# Antibody Fv variants against a DUF6664 domain-containing protein

This largely helical site on a DUF6664 domain-containing protein mixes basic, acidic and nonpolar side chains. A binder has to cover the nonpolar surface without cutting charged groups off from both water and a partner.

Target sequence: MAKDLSFSTFLDEYDTDFFDYLSKTSTACHSETRYKELTEKIKTLYEQYPNVRKVLDVDRPCELSAEECTALSEVLKCKNEIANLELKEVYFKGCIDCVSYLKKLSIL

Starting Fv: VH: QVQLQQSGPRLVRPSQTLSLTCAISGDSVTRRSSAWSWIRQSPSRGLEWLGRTSLPDIRLNDYAVSVKSRITVNPDTSRNQFTLQLNSVTPEDTALYYCARTDKSDPGSAIWGQGTLVTVSS VL: QSALTQPASVSGSPGQSITISCTGTSSNIGYDGYVSWYQQHPDKAPKVLLYEVSKRASGVSSRFSGSKSGNTASLTISGLQAEDQADYHCSSDDKYRRIVFGGGTKLTVL

The predicted pose of the binder on its target:
């Protein structure tokens, strides 16, 4: 699978670490009610199942019970939805940046 | 090279809020692989970890049990810094305060600020 | 009191080996806690020596080694040198990702 389209163009044009730029952009959704609900659910699951957090946040092996595996699945579902919220912010930032880029190239 | 520069008041009166700032250079407060901590040191208590923040999940901040009712650690992405707020201070909060960076994947590579001695007294 | 227990002081002569203990509980060191060791000279910030129980930080001499058994971690300094005279602190995470420190150990090199 080609990886060239995901990172190539903006690294050539900007004077900042591209992934740091994306991280700043993705934080725009942190004020949304749904984001807050998802992070509170993760926090509650981590408090109830410390081994799930250890597996996800710490680089060490850990056996999980069936109940803990169910909790892991719920955390991953929450993280996936958060990632979708963040991707939406990144997408629209790219749209805005494209206008500025085209102006710099004198196309607009 | 990562450097942490602390600022804030050195004298705070009892019952007030202690606020300290840690400015980051050579790294970003938003870097997912890093966590940003406050640690204090006093002759009577030794080193005490107070809390940490890491982005993007600020609601997953962790705080020491002894201060969790009074502490907030906030990232500031626009100024590339993070802050400590400790409410309702008493003379027991007199200590040398450090900020530190912890690498989530490499916990033994902490970078420490220069330290700020804060005195809580009337 | 500190959550982790360290001896208040230890001493040794140049060239000897010394060991500093750090004892916690089943909820921190005993819960597969990541133990770190810090060296602190007077008027200086702590400097990490070891992390993840036994891994040496960059630039740290192989004279420093660490181990853990049950609820107790140990720092061993072999070939003791005058510059090793300092305060030594241990830390561990707990099962809720909080960090706890020992009370510190003053090492005197005689």
């Amino acid at each position: 699978m080609a990886k060239d389209l995901s990172f190539s163009t903006f690294l050539d044009e900007y004077d900042t670490d591209f992934f740091d730029y994306l991280s700043k952009t993705s934080t725009a959704c942190h004020s949304e009610t749904r984001y807050k609900e998802l992070t509170e659910k993760i926090k509650t699951l981590y408090e109830q199942y410390p081994n799930v957090r250890k597996v996800l946040d710490v680089d060490r092996p850990c056996e999980l019970s069936a109940e803990e595996c169910t909790a892991l699945s719920e955390v991953l579902k929450c993280k996936n939805e958060i990632a979708n919220l963040e991707l939406k912010e990144v997408y629209f930032k790219g749209c805005i940046d494209c206008v500025s880029y085209l102006k710099k190239l004198s196309i607009l | 090279q990562v450097q942490l520069q602390q600022s804030g008041p050195r004298l705070v009166r009892p019952s007030q809020t202690l606020s300290l700032t840690c400015a980051i250079s050579g790294d970003s407060v938003t870097r997912r692989s890093s966590a940003w901590s406050w640690i204090r040191q006093s002759p009577s208590r030794g080193l005490e970890w107070l809390g940490r923040t890491s982005l993007p999940d600020i609601r997953l901040n962790d705080y020491a049990v002894s201060v969790k009712s009074r502490i907030t650690v906030n990232p500031d992405t626009s100024r590339n810094q993070f802050t400590l707020q400790l409410n309702s201070v008493t003379p027991e909060d007199t200590a040398l305060y450090y900020c530190a960076r912890t690498d989530k994947s490499d916990p033994g590579s902490a970078i420490w600020g220069q330290g700020t001695l804060v005195t809580v007294s009337s | 009191q500190s959550a982790l227990t360290q001896p208040a002081s230890v001493s040794g002569s140049p060239g000897q080996s010394i060991t500093i203990s750090c004892t916690g509980t089943s909820s921190n060191i005993g819960y597969d806690g990541y133990v770190s060791w810090y060296q602190q000279h007077p008027d200086k910030a702590p400097k990490v020596l070891l992390y993840e129980v036994s891994k040496r930080a960059s630039g740290v001499s192989s004279r420093f080694s660490g181990s853990k058994s049950g609820n107790t971690a140990s720092l061993t300094i072999s070939g003791l040198q005058a510059e090793d005279q300092a305060d030594y602190h241990c830390s561990s995470d707990d099962k809720y990702r909080r960090i706890v420190f020992g009370g510190g150990t003053k090492l005197t090199v005689l």

All structures and binding effects here come from computation, not experiment. H: and L: mark the binder's heavy and light chains, target residues have no prefix, and numbering is sequential along each chain. Each step tests one mutation in the incumbent, the best design so far.

Step 1. Predicted binding improves after H:R59W in CDR-H2, and the mutation is carried forward. The arginine rests on T39, whereas tryptophan only grazes H30 and K43. H:K104 gains a hydrogen bond to the D57 backbone, while H:S28 and H:T30 lose theirs to D20. These mixed changes leave the gain unexplained.

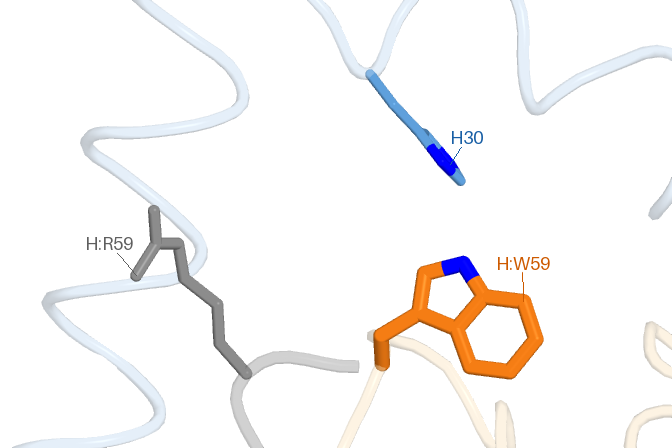
H:R59W near target H30, with the old binder laid onto the new pose, the old side chain gray, the new one orange and the target residue blue. The close-ups each come from a single predicted structure, whose polar contacts are dashed; the text goes by what most predictions agree on, which may be fewer bonds.

Step 2. Engineered into the incumbent, H:L60V in CDR-H2 loosens modelled binding and is dropped. Leucine lies against Y46, but valine only skims R53 and D57. It is probably too short to reach the aromatic ring.

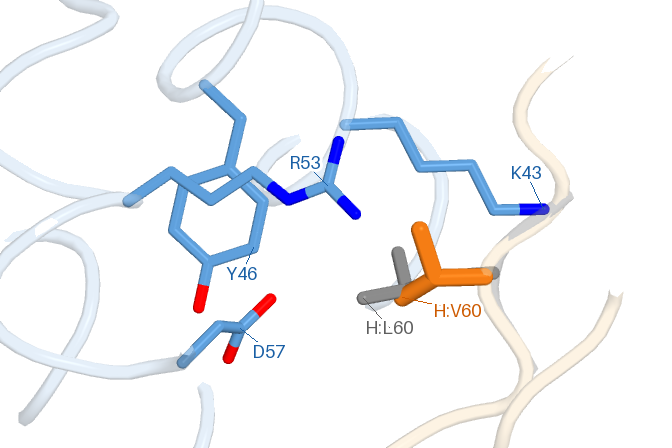
H:L60V with target K43, Y46, R53 and D57.

Step 3. In the predictions, L:D93E in CDR-L3 appears neutral, so aspartate stays. Its salt bridge to R60 gives way to a faint contact with V58. Meanwhile L:D32 pairs with R60 and L:Y31 settles on K54, which may compensate.

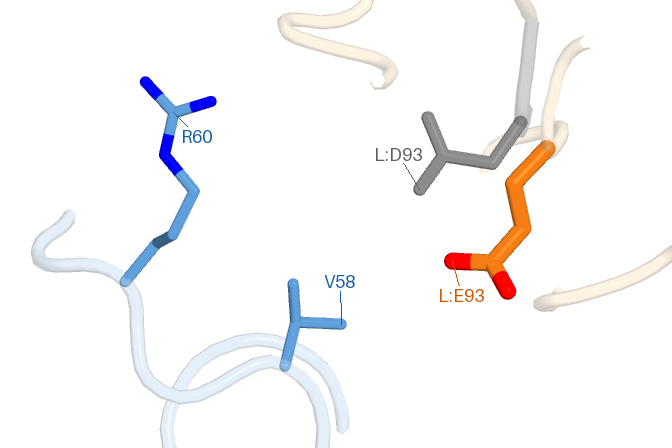
L:D93E with target V58 and R60.

Step 4. L:Y34F in CDR-L1 is neutral for predicted binding and is not kept. The ring stays on R60 and also reaches V58, while the R60 salt bridge passes from L:D93 to L:D32. The tyrosine hydroxyl seems dispensable.

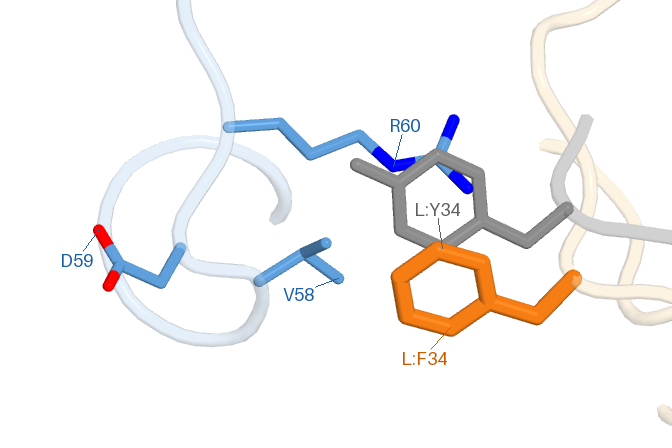
L:Y34F with target V58, D59 and R60.

Step 5. Computed binding improves after L:Y34Q, which joins the incumbent. Glutamine sits against V58 instead of R60, L:D32 gains a salt bridge to R60, and L:Y31 gains a backbone hydrogen bond with K54. Phenylalanine also brings the V58 contact and that bridge without benefit, so the advantage may lie in how the loop settles around a slimmer, polar residue.

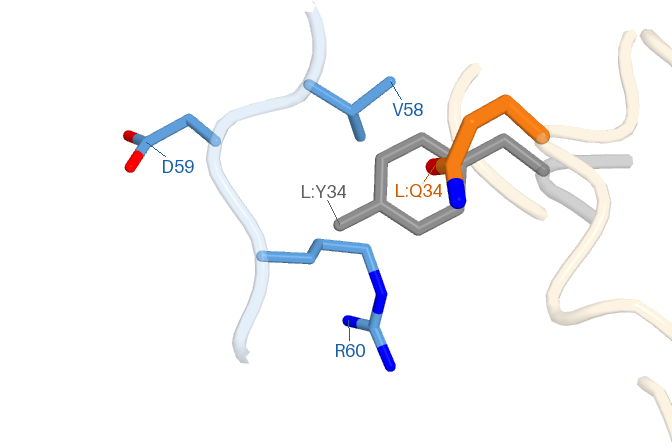
L:Y34Q with target V58, D59 and R60.

Step 6. Placed in CDR-H1, H:T30F preserves predicted binding, and the incumbent stands. Threonine's hydrogen bonds with S23 give way to packing against D20, S23 and K24, and H:S28 regains its bond to D20. The exchange seems roughly even.

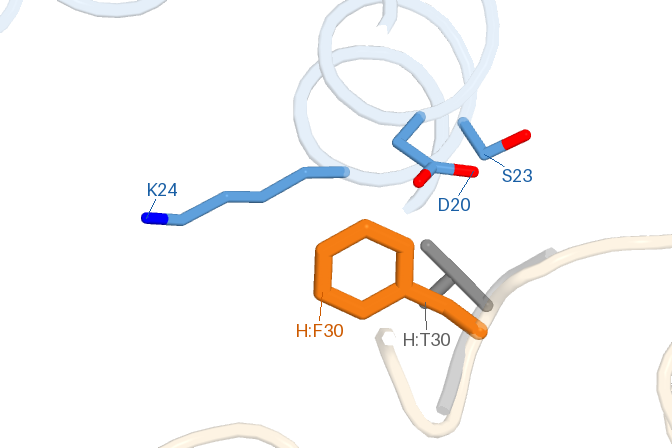
H:T30F with target D20, S23 and K24.

Step 7. As modelled, L:K95R in CDR-L3 appears neutral and is not adopted. Both side chains are positive and only brush P50, so the swap changes little at the interface.

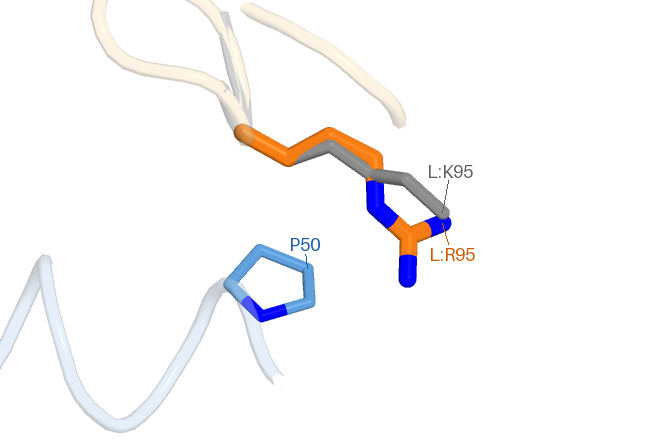
L:K95R with target P50.

Step 8. H:P56F in CDR-H2 is neutral for computed binding, and proline stays. Neither residue makes a lasting contact with the target here. Gains elsewhere, such as H:W59 resting on H30, may offset losses such as H:I58 leaving K43.

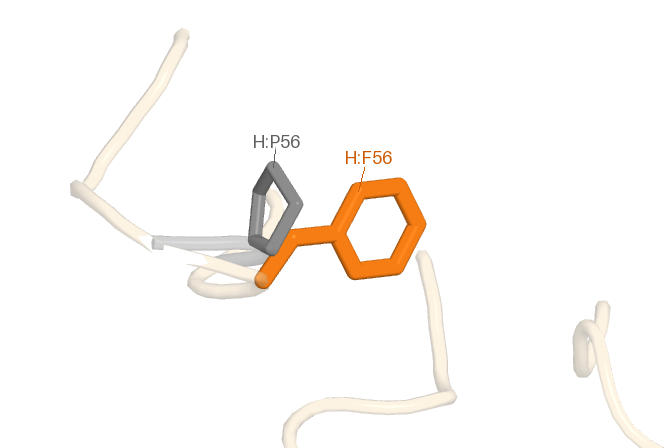
H:P56F, with no target residue near enough to be drawn.

Step 9. Predicted binding deteriorates after H:W59Q, so tryptophan remains. In the current incumbent it donates a hydrogen bond to H30, whereas glutamine hardly reaches K43. Since arginine also trails tryptophan, a large aromatic group seems to suit this position better than a flexible polar chain.

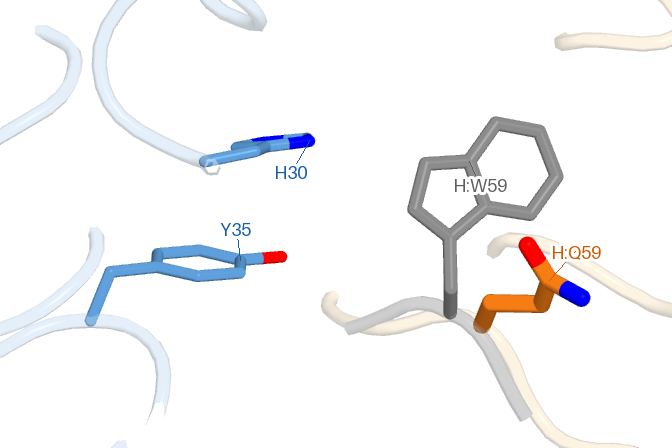
H:W59Q with target H30 and Y35.

Step 10. Introduced into CDR-L1, L:Y31L loosens modelled binding and is discarded. Tyrosine hydrogen-bonds to N51, lies against K54 and makes a backbone hydrogen bond with it. Leucine holds no persistent contact, probably because it lacks the reach and the polar tip.

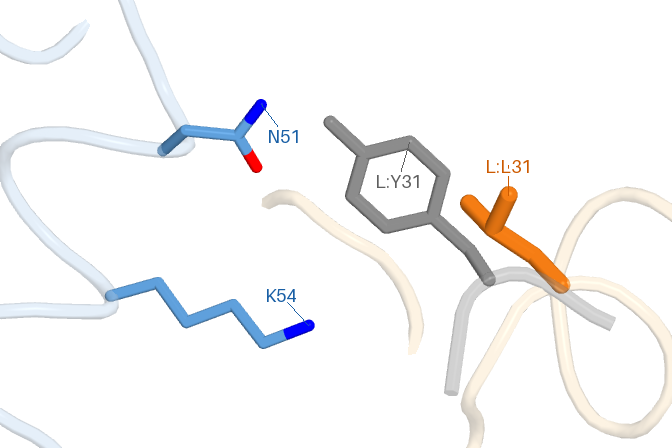
L:Y31L with target N51 and K54.

Step 11. In the predictions, L:Y31E appears to compromise binding, and tyrosine stays. Glutamate forms a salt bridge with K54 but gives up the tyrosine's packing and hydrogen bonds. Together with leucine, this suggests that neither charge nor nonpolar bulk alone replaces a ring bearing a hydroxyl.

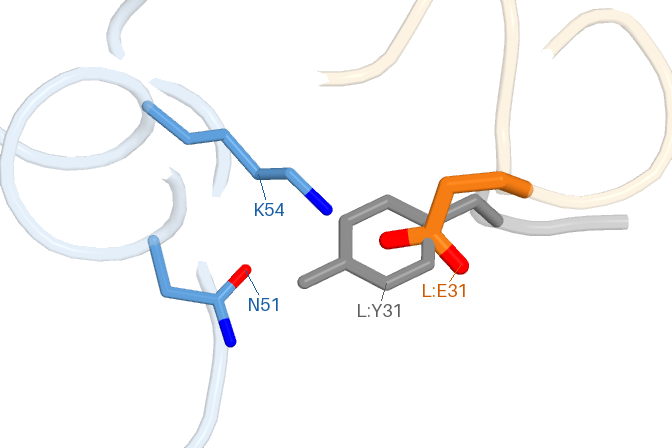
L:Y31E with target N51 and K54.

Step 12. L:D32E in CDR-L1 is unfavorable for predicted binding and is dropped. Aspartate lies against R60 and forms a salt bridge with it, while glutamate pairs with K54 instead. The charge is unchanged, so the extra methylene probably places the carboxylate less well.

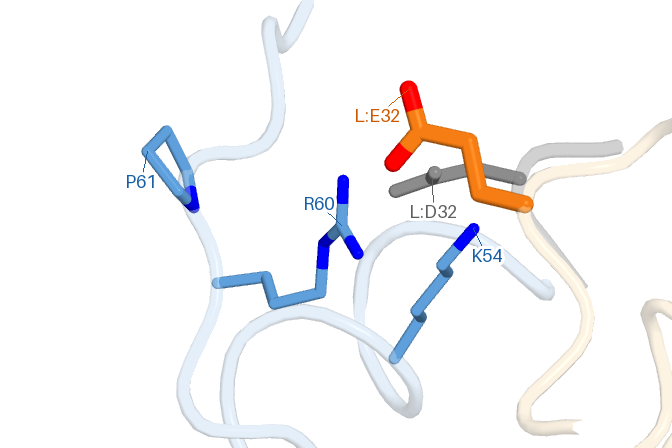
L:D32E with target K54, R60 and P61.

Step 13. Computed binding remains comparable after H:R32K in CDR-H1, and the incumbent is unchanged. Lysine loses the arginine's salt bridge to E86 and finds no stable partner. That bridge may contribute little, or a regained hydrogen bond from H:K104 to the D57 backbone may cover the loss.

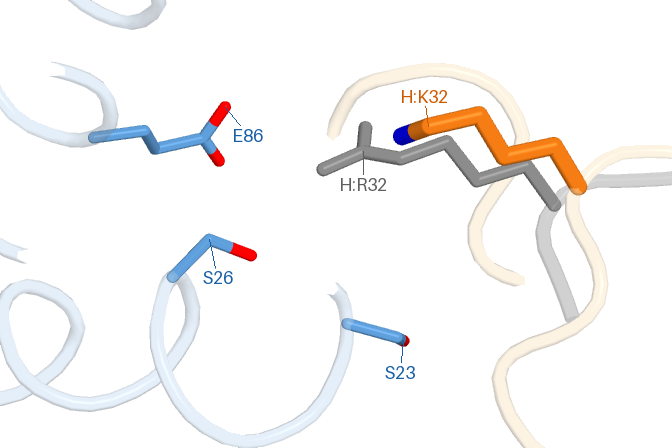
H:R32K with target S23, S26 and E86.

Step 14. Built into CDR-L3, L:Y96V greatly loosens predicted binding and is rejected. Tyrosine rests on P50, while valine has no consistent contact, and H:L60, L:Y31 and L:Q34 each lose an interaction too. Aromatic rings pack well against proline, and this pair may steady the wider interface.

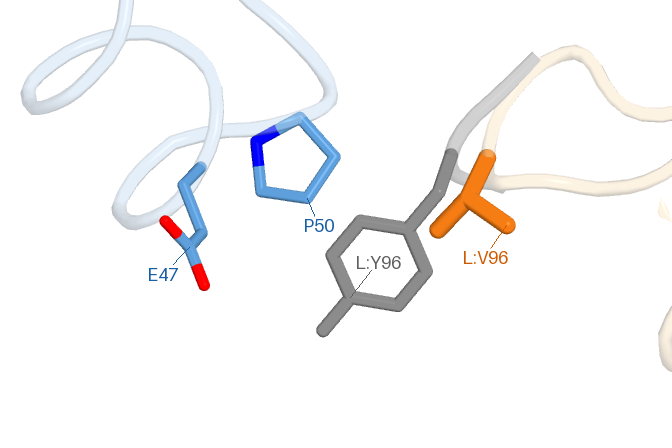
L:Y96V with target E47 and P50.

Step 15. As modelled, H:R52W in CDR-H2 appears to compromise binding severely, so arginine stays. Although arginine sits near the like-charged R53, the tryptophan variant cannot be placed on the target with confidence. The bulky ring may not fit, but there are no reliable contacts to confirm this.

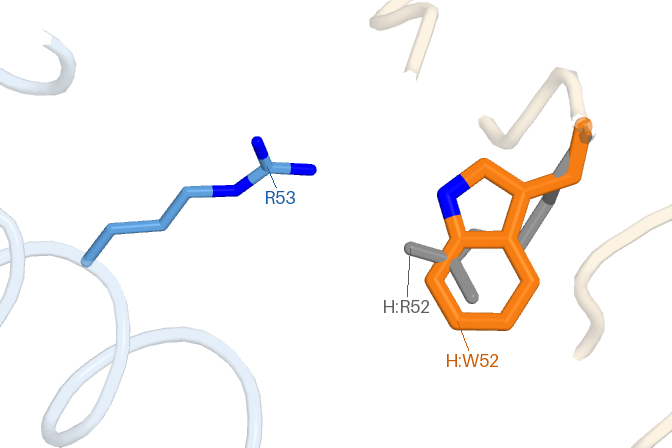
H:R52W with target R53.

Step 16. L:D32R is strongly unfavorable for computed binding and is discarded. The salt bridge to R60 disappears, leaving only glancing contacts with V58 and R60, and the neighbors L:Y31 and L:Q34 each lose an interaction. A positive charge facing K54 and R60 plausibly explains why this costs more than glutamate.

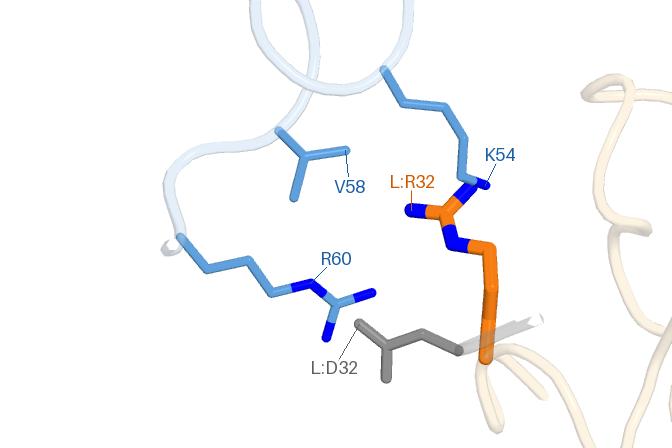
L:D32R with target K54, V58 and R60.

Step 17. Predicted binding improves after L:R97F in CDR-L3, and the mutation is kept. Arginine forms a salt bridge with D57 but also presses against the positive R53. Phenylalanine nestles among P50, R53, K54 and V58, probably relieving repulsion while covering nonpolar surface. The pose also shifts, bringing H:P56 onto D57 and pairing H:K104 with D59, so the gain may not be purely local.

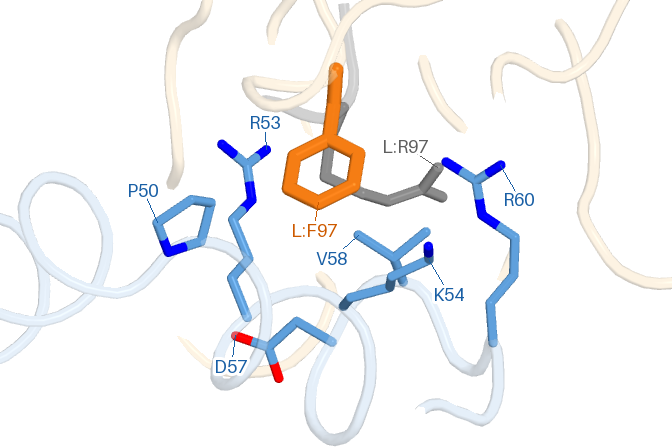
L:R97F with target P50, R53, K54, D57, V58 and R60.

The best design overall carries H:R59W, L:Y34Q and L:R97F. It ranks far above the start in predicted binding, and its interface is modelled with moderate confidence.

Final Fv: VH: QVQLQQSGPRLVRPSQTLSLTCAISGDSVTRRSSAWSWIRQSPSRGLEWLGRTSLPDIWLNDYAVSVKSRITVNPDTSRNQFTLQLNSVTPEDTALYYCARTDKSDPGSAIWGQGTLVTVSS VL: QSALTQPASVSGSPGQSITISCTGTSSNIGYDGQVSWYQQHPDKAPKVLLYEVSKRASGVSSRFSGSKSGNTASLTISGLQAEDQADYHCSSDDKYFRIVFGGGTKLTVL

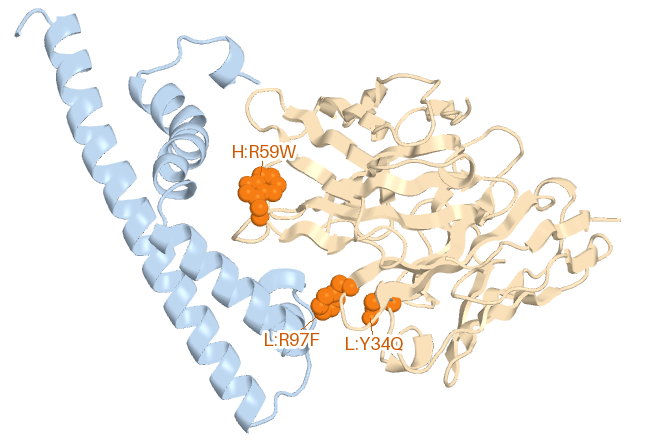
The final complex, with the target pale blue, the binder pale orange and the side chains that differ from the start as orange spheres.

Against this target, the predictions favor aromatic residues at L:96 and L:97, covering P50 and the surface around R53, K54 and V58. They also favor leucine at H:60 against Y46, and aspartate at L:32 within reach of K54 or R60. Tryptophan at H:59, tyrosine at L:31 and glutamine at L:34 are the best residues tried there, although the first two show no clear contact in the final pose.

Around these positions, H:I58 rests on T39, I42 and K43, and salt bridges join H:D57 to K79, H:D62 to R53, H:K104 to D59 and L:D93 to R60. Of these binder residues only L:D93 is varied, and it tolerates glutamate. The predictions argue against shrinking H:L60 or L:Y96 to valine, removing the ring at H:59 or L:31, lengthening L:D32 or reversing its charge, and putting tryptophan at H:52.